Mutations in a minibinder against Burkholderia ubonensis DsbA/DsbL

The target is the thiol:disulfide interchange protein DsbA/DsbL from Burkholderia ubonensis.

Target sequence: MKKALHALLLSLTFATPLAHATPSVPVAGKDYDVVKAPTQPNEPDGKVEVTEFFWYGCPHCAEFEPVLEAWAKKEGKKIDLKRVPVPMSNAILPHSRMYYALSGLGASERLMPALFNAIAGHGVPLLTPENQAAFLEKYGIDKKTYLQAYQSMRVEADASRATKLVHDYGIDGVPTVIVNGRYETGPAYTGSFDGSVAVLDYLVDHVAQH

Starting binder sequence: MRLVREFLRAHRERAEEERRRREEERRRRGGGRRGRARDEFNLDFSFPFEDMKELVEAMVADAAERAAQ

Predicted structure:
């Protein structure tokens, strides 16, 4: 009786895995790459550093954001999610400064949806600190406080560091995700936003075991 | 928002054309998905840095046109 029950359960479990669409182990050079110049993340608590390179005006970044955010919440304390707003021309540098100004005010994450909607969704430029301050005031950000943060040496240093990271990792488009300063992946590698999450799960688990 | 919409439509059209080309190439070669080199973009899911400048310029031009009306 118990042997027959175990055989029946094995049959059910065999059929169940065939219904899923994602059995493959991610492949180096296909689903992710090893970056040319890996870094050593400063994660003394053993978290895995996960860094998204993005731009507020990028339609693909806007679509990926809720997927990545839900994944990051699910991973919880296993990861340290960081974002780098790419400053890849003088024309878009003000968007990178806006991200870092908001980050210094503790507001960058909660403003991501509104800023993606305005810039990527509706083509609102938001390229001067004054236009940014006026927009952000509607979201509870004090204009004077914002303008002071935007003009700070910390924001300038952060934007300069972002430029260096982009060049050192060889980032040439967005969205792109770097895991543990070593592995490059993203929707362009996997051909879907959910596929990127599956690869991120694999890479985070791989790094955590080593 | 006319210039932004035109730019984004052109981007989607290039992405569709590139997808068809990659699919045809896979069928001729017997299938199999390849990883991408760093210099290749899947335009369905990536926005190249050189396109970012053009999109920003379109946003500015559309905004200036609206302000003049």

All structures and outcomes here are computed predictions, and none has been tested experimentally.

1. The first mutant makes M1S and G35Y in the starting binder, the initial reference. M1 rests against target H122 and G123, while loop residue G35 grazes target G29 and K30. The pair is expected to hurt. S1 hardly reaches its neighbors and Y35 makes only glancing contacts, so the tyrosine probably cannot repay the lost methionine packing.

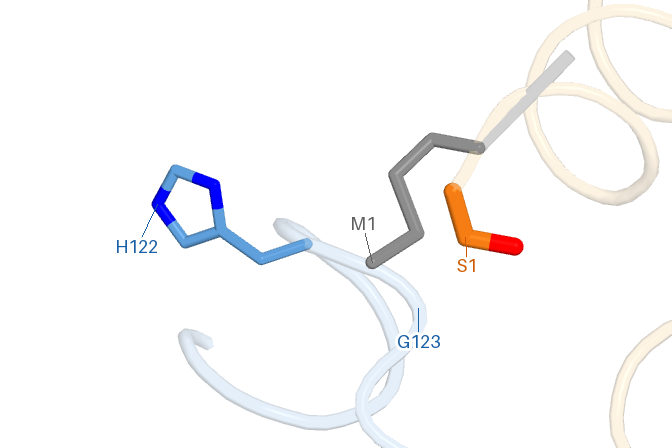
M1S beside target H122 and G123, with the old side chain gray, the new one orange and target residues blue. Here and below, any dashes link polar atoms that lie close in one sampled model; only those that persist from model to model count as bonds in the text.

2. L8R, M52S and M59Y change both binder helices. L8 brushes target P59, M52 lies against target W55, V86 and I92, and M59 covers target I119, G123 and P125. The calculation strongly disfavors this mutant and finds no reliable binding mode. Losing both flexible, nonpolar methionines is a plausible cause, though the mutations are not separated.

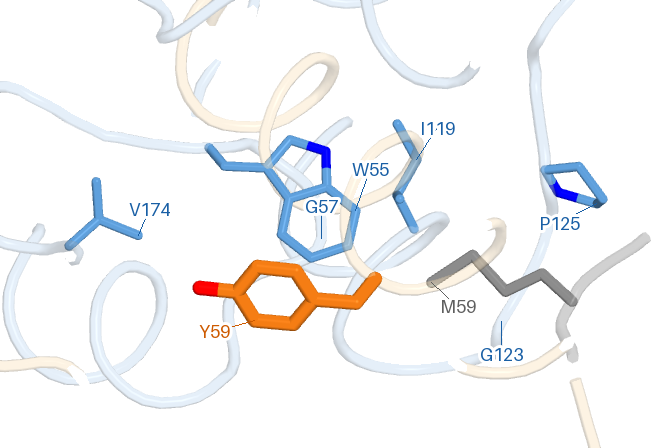
M59Y laid onto the earlier pose, near target W55, I119, G123 and P125.

3. R36K and F41L lie in the binder's long loop, where R36 skims target G29 and D33, and F41 sits on target D172 and G173. The mutant comes out behind in the prediction. K36 remains peripheral, L41 shifts to target A188 and Y189, and binder H11 loses its hydrogen bond to target H60. A flat ring may cover the original site better than leucine.

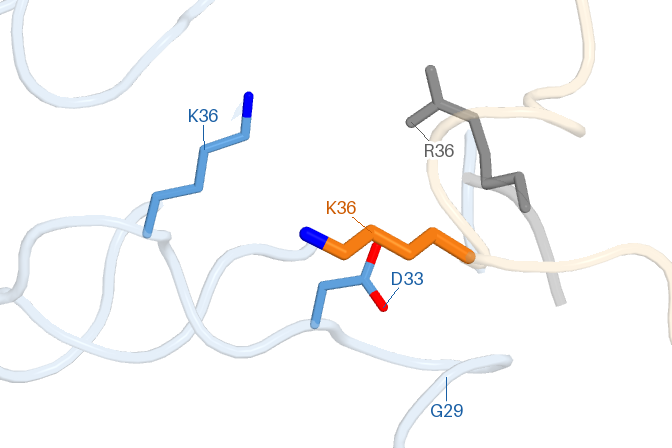
R36K near target G29, D33 and K36, with the old binder laid onto the new pose.

4. R36N and D39N, at positions with little or no target contact, accompany F49Y. F49, in the second helix, fills a pocket lined by target V86, M88, V166 and I171 through V174. The calculation disfavors the combination. Y49 keeps its backbone hydrogen bond to target D172 but packs only against M88, suggesting that the largely nonpolar pocket has no place for a hydroxyl.

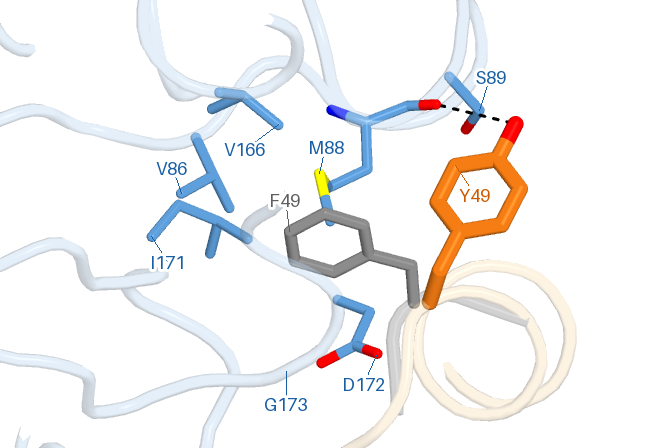
F49Y among target V86, M88, V166, I171 and D172.

5. S46T alters a loop residue lightly touching target H60, G173, V174 and A188, and V56A shortens a helix residue contacting target W55, A91, I92 and L127. Together they are expected to hurt. T46 settles against G173 and A188, but A56 retains only I92 and binder F41 and N42 lose packing. Alanine may be too small to cover this patch.

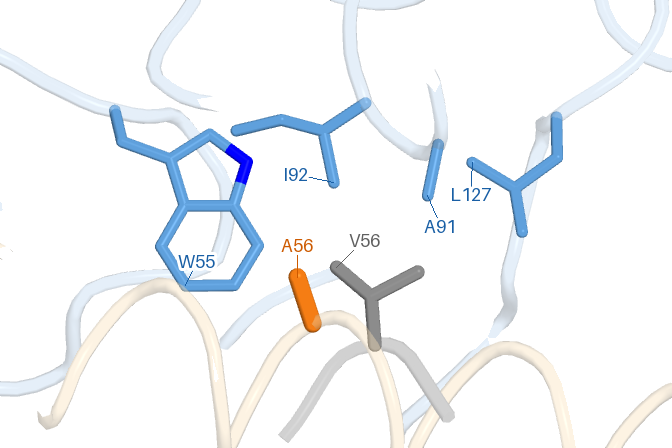
V56A facing target W55, A91, I92 and L127.

6. F47M and M59I come next. F47 lies against target W55, P59 and H60 and pairs its backbone with target V174, while M59 covers target I119, G123 and P125. The mutant comes out ahead in the prediction and becomes the reference. M47 keeps only the backbone bond, and I59 keeps G123 and P125. New hydrogen bonds link the backbone of binder S46 to target H60, and binder R66 to the backbone of target G123. Smaller side chains may let the binder seat better, but neither mutation can be credited alone.

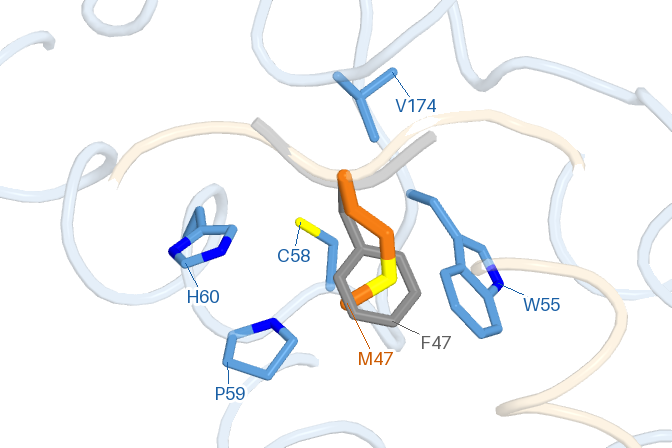
F47M beside target W55, C58, P59, H60 and V174.

7. R38K and S46A change two polar loop residues. R38 forms a salt bridge with target E184 and a hydrogen bond to the backbone of target G170, and S46 has its backbone bond to target H60. The prediction is essentially unchanged, and the reference stays. K38 preserves both of those arginine interactions. A46 loses the H60 bond, perhaps offset by a new backbone pairing between binder A37 and target G29.

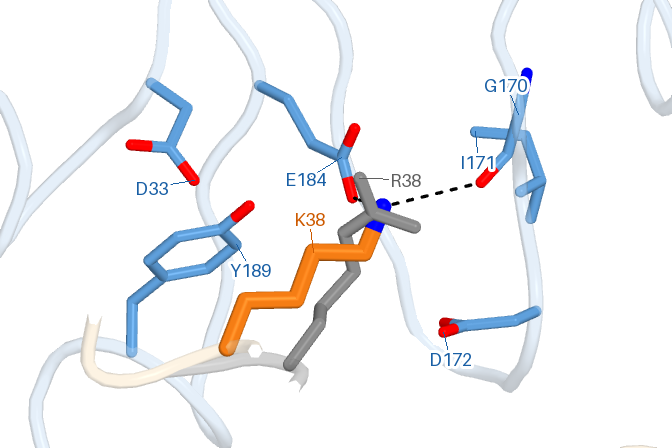
R38K near target G170, E184 and Y189.

8. F45N replaces a ring lying across target P187, G191, S192 and F193, and I59M restores the methionine over target G123 and P125. This mutant is disfavored by the calculation. N45 bonds to the G191 backbone and M59 shifts toward target W55 and L127, while binder L43, D44 and S46 all lose their backbone bonds to target H60. One new polar contact seems poor compensation for loosening that loop.

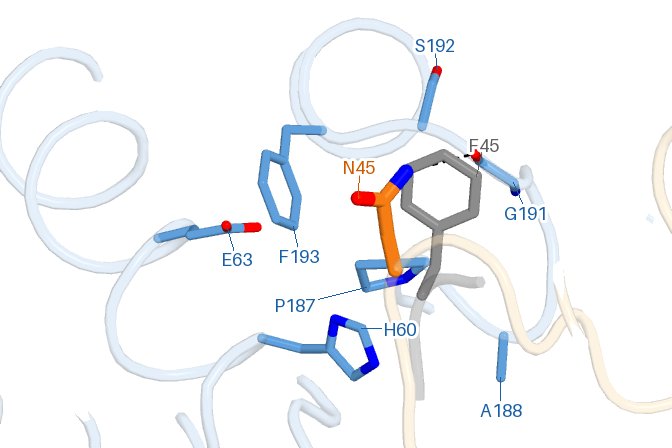
F45N near target H60, P187, G191 and F193.

9. F45L, M47K and F49Y alter the ring on target P187 and F193, the residue paired with target V174, and the ring in the target's M88 pocket. The mutant comes out far behind, with no dependable predicted placement. Tyrosine is already suspect, and a lysine charge near nonpolar surface may add to the cost.

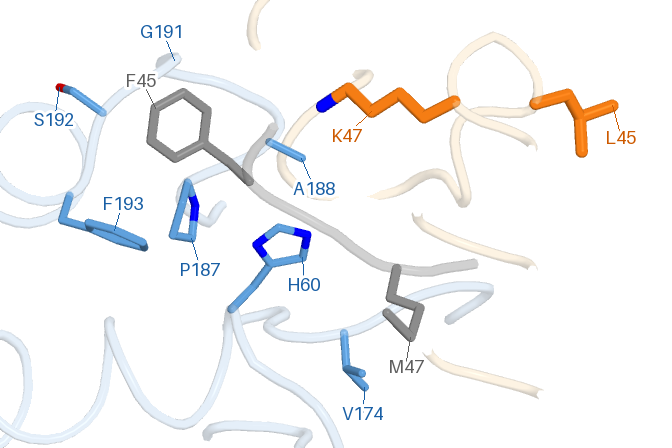
F45L and M47K laid onto the earlier pose, near target H60, V174, P187 and F193.

10. R33Y changes a loop residue against target K30, and I59E changes the helix residue on target G123 and P125. The pair is expected to hurt greatly, and the docking becomes uncertain. Covering that uncharged patch with a carboxylate would be costly, although R33Y may contribute.

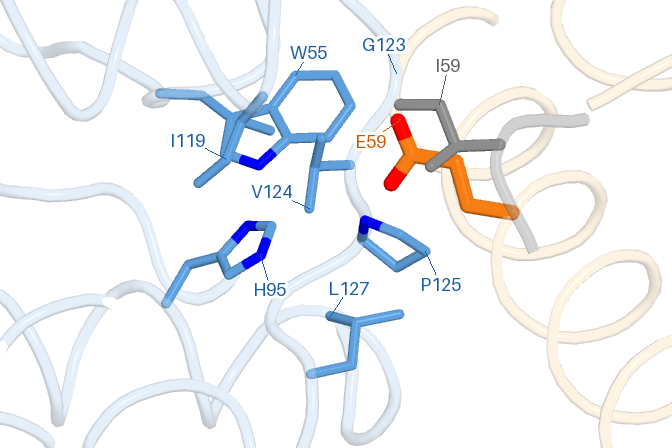
I59E near target I119, G123, P125 and L127.

11. R38Y replaces the partner of target G170 and E184, while F49I swaps the ring in the target's M88 pocket for a branched chain. The calculation shows no real preference, so neither is kept. Y38 makes no lasting contact, whereas I49 retains most pocket contacts and the backbone bond to target D172. The pocket appears to need nonpolar bulk more than aromaticity, and the salt bridge looks dispensable.

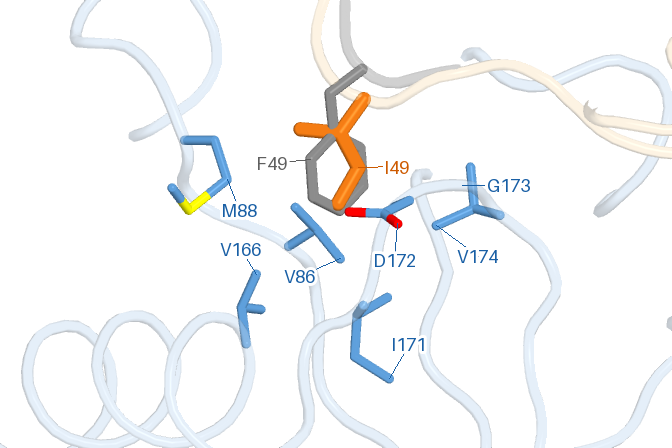
F49I among target V86, M88, I171, D172 and G173.

12. R36Q changes a residue just brushing target D33, and F49H changes the occupant of the pocket formed by target V86, M88 and V166. The calculation disfavors this heavily and cannot place the binder with confidence. Since R36 contributes little contact here, burying the polar imidazole is the likelier problem.

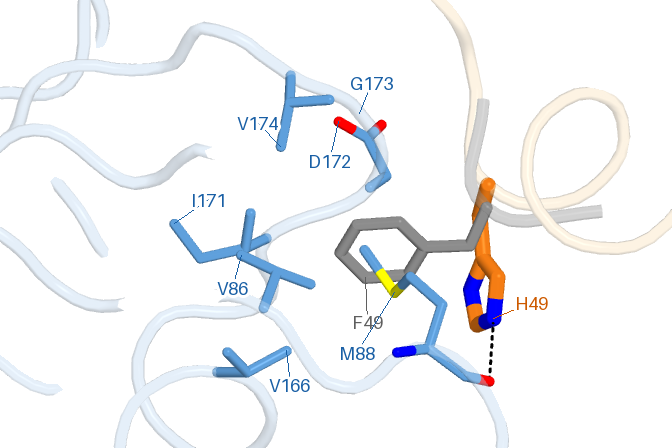
F49H among target V86, M88, V166 and I171.

13. R38W, F45Q and F49Y replace the binder's contacts with target E184, the P187 patch and the M88 pocket, respectively. The mutant falls well behind in the prediction. W38 only grazes target Y189, Q45 keeps the phenylalanine's neighbors, and Y49 again loses target V86 and I171. Polar groups at two nonpolar sites probably cost more than the surviving contacts suggest.

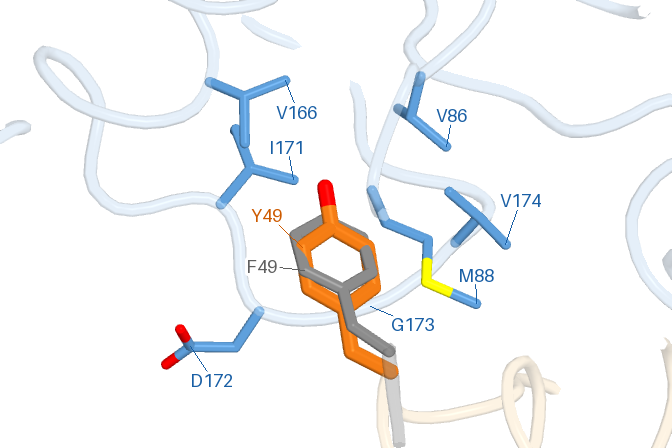
F49Y beside target V86, M88, V166, I171 and D172.

14. H11Y, S46A and V56N are combined. H11, in the first helix, and the S46 backbone both hydrogen-bond to target H60, while V56 touches target W55, I92 and L127. The set is expected to help and becomes the reference. Y11 maintains its bond, A46 loses its own, and N56 keeps W55 and I92. These contacts do not explain the gain. S46A has already appeared in a neutral mutant, which tentatively points to the other two.

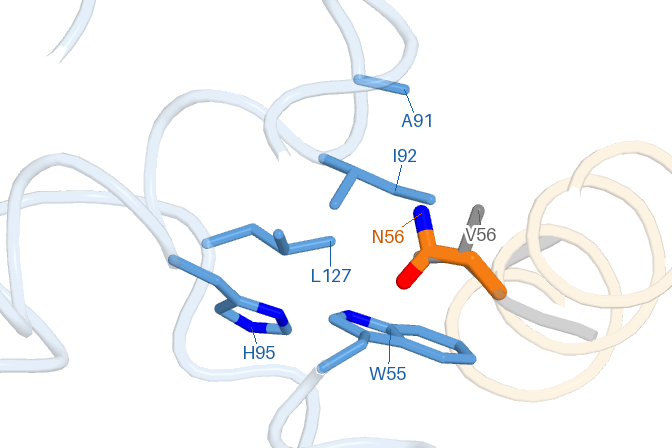
V56N facing target W55, I92 and L127.

15. M47L, P48N and N56H follow. M47 pairs with the backbone of target V174, P48 skims target D172 and G173, and N56 meets target W55 and I92. The calculation favors the reference over this mutant. L47 and H56 both gain neighbors, but binder R36 loses a salt bridge to target E184 and binder M52 loses target V174. The new side chains may displace the binder, or removing proline may relax the loop.

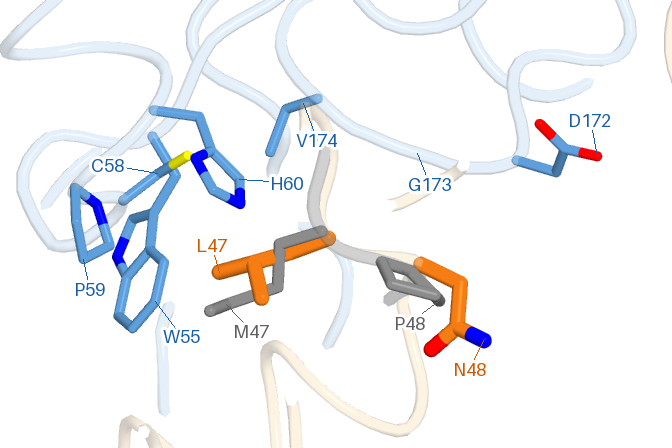
M47L and P48N near target W55, C58, D172, G173 and V174.

16. E18Q and R38K change residues with no stable target contact in this reference, while F45V shrinks the ring on target P187, G191, S192 and F193. The prediction stays about level, and nothing is carried forward. K38 reaches target G170 and E184, V45 keeps all but S192, and binder F41 and A46 close onto target A188. A smaller nonpolar residue seems adequate here.

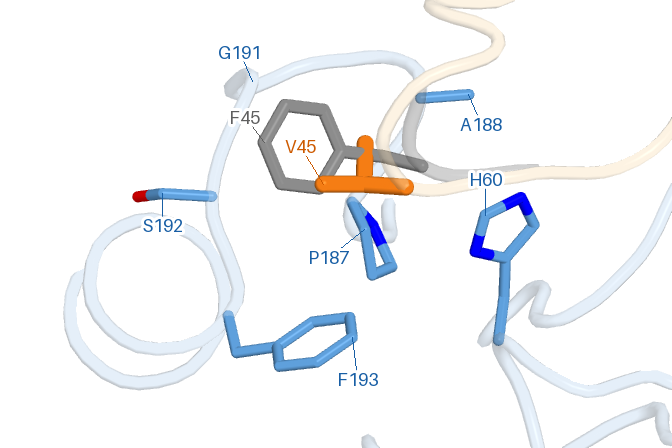
F45V beside target P187, A188, G191 and F193.

17. E16R, F45V and K53I change a helix residue free of steady target contact, the ring on the target's P187 patch, and a lysine grazing target M88 and I92. The mutant is neither favored nor disfavored, and the reference stands. V45 keeps target P187 and G191, I53 meets target S89, and binder F41 and A46 again reach target A188, perhaps making up for the missing ring.

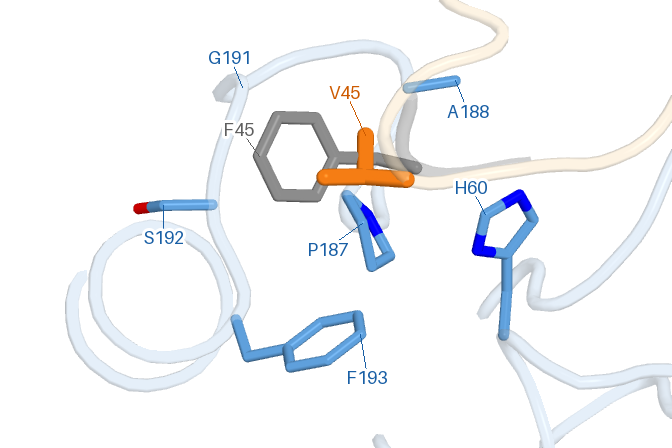
F45V near target P187, G191, S192 and F193.

The best design is mutant 14, carrying H11Y, S46A, F47M, V56N and M59I. It comes out far ahead of the start, with a confidently predicted interface.

Final binder sequence: MRLVREFLRAYRERAEEERRRREEERRRRGGGRRGRARDEFNLDFAMPFEDMKELNEAIVADAAERAAQ

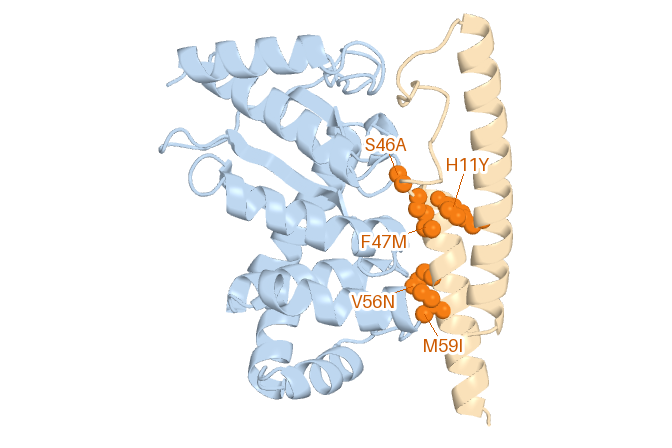
The final complex, with the target pale blue, the binder pale orange and side chains that differ from the start as orange spheres.

The predictions favor nonpolar anchors around a loop held by backbone hydrogen bonds. Binder position 49 suits phenylalanine or isoleucine in the target's V86, M88 and I171 pocket, and every mutant with tyrosine or histidine there falls behind. Position 45 accepts phenylalanine or valine on target P187, while mutants with an amide there fare worse. The second helix does best with M52 and L55 against target W55 and isoleucine at 59 on target P125, where tyrosine and glutamate are best avoided. Position 56 accommodates valine or asparagine, and position 47 methionine.

The favored design also keeps backbone bonds from binder 43 and 44 to target H60, from 47 to V174 and from 49 to D172, with binder Y11 bonding to H60 as well. The salt bridge from binder 38 appears optional, and extra contacts alone do not bring a better prediction. Because the mutations come in groups, these preferences remain inferences.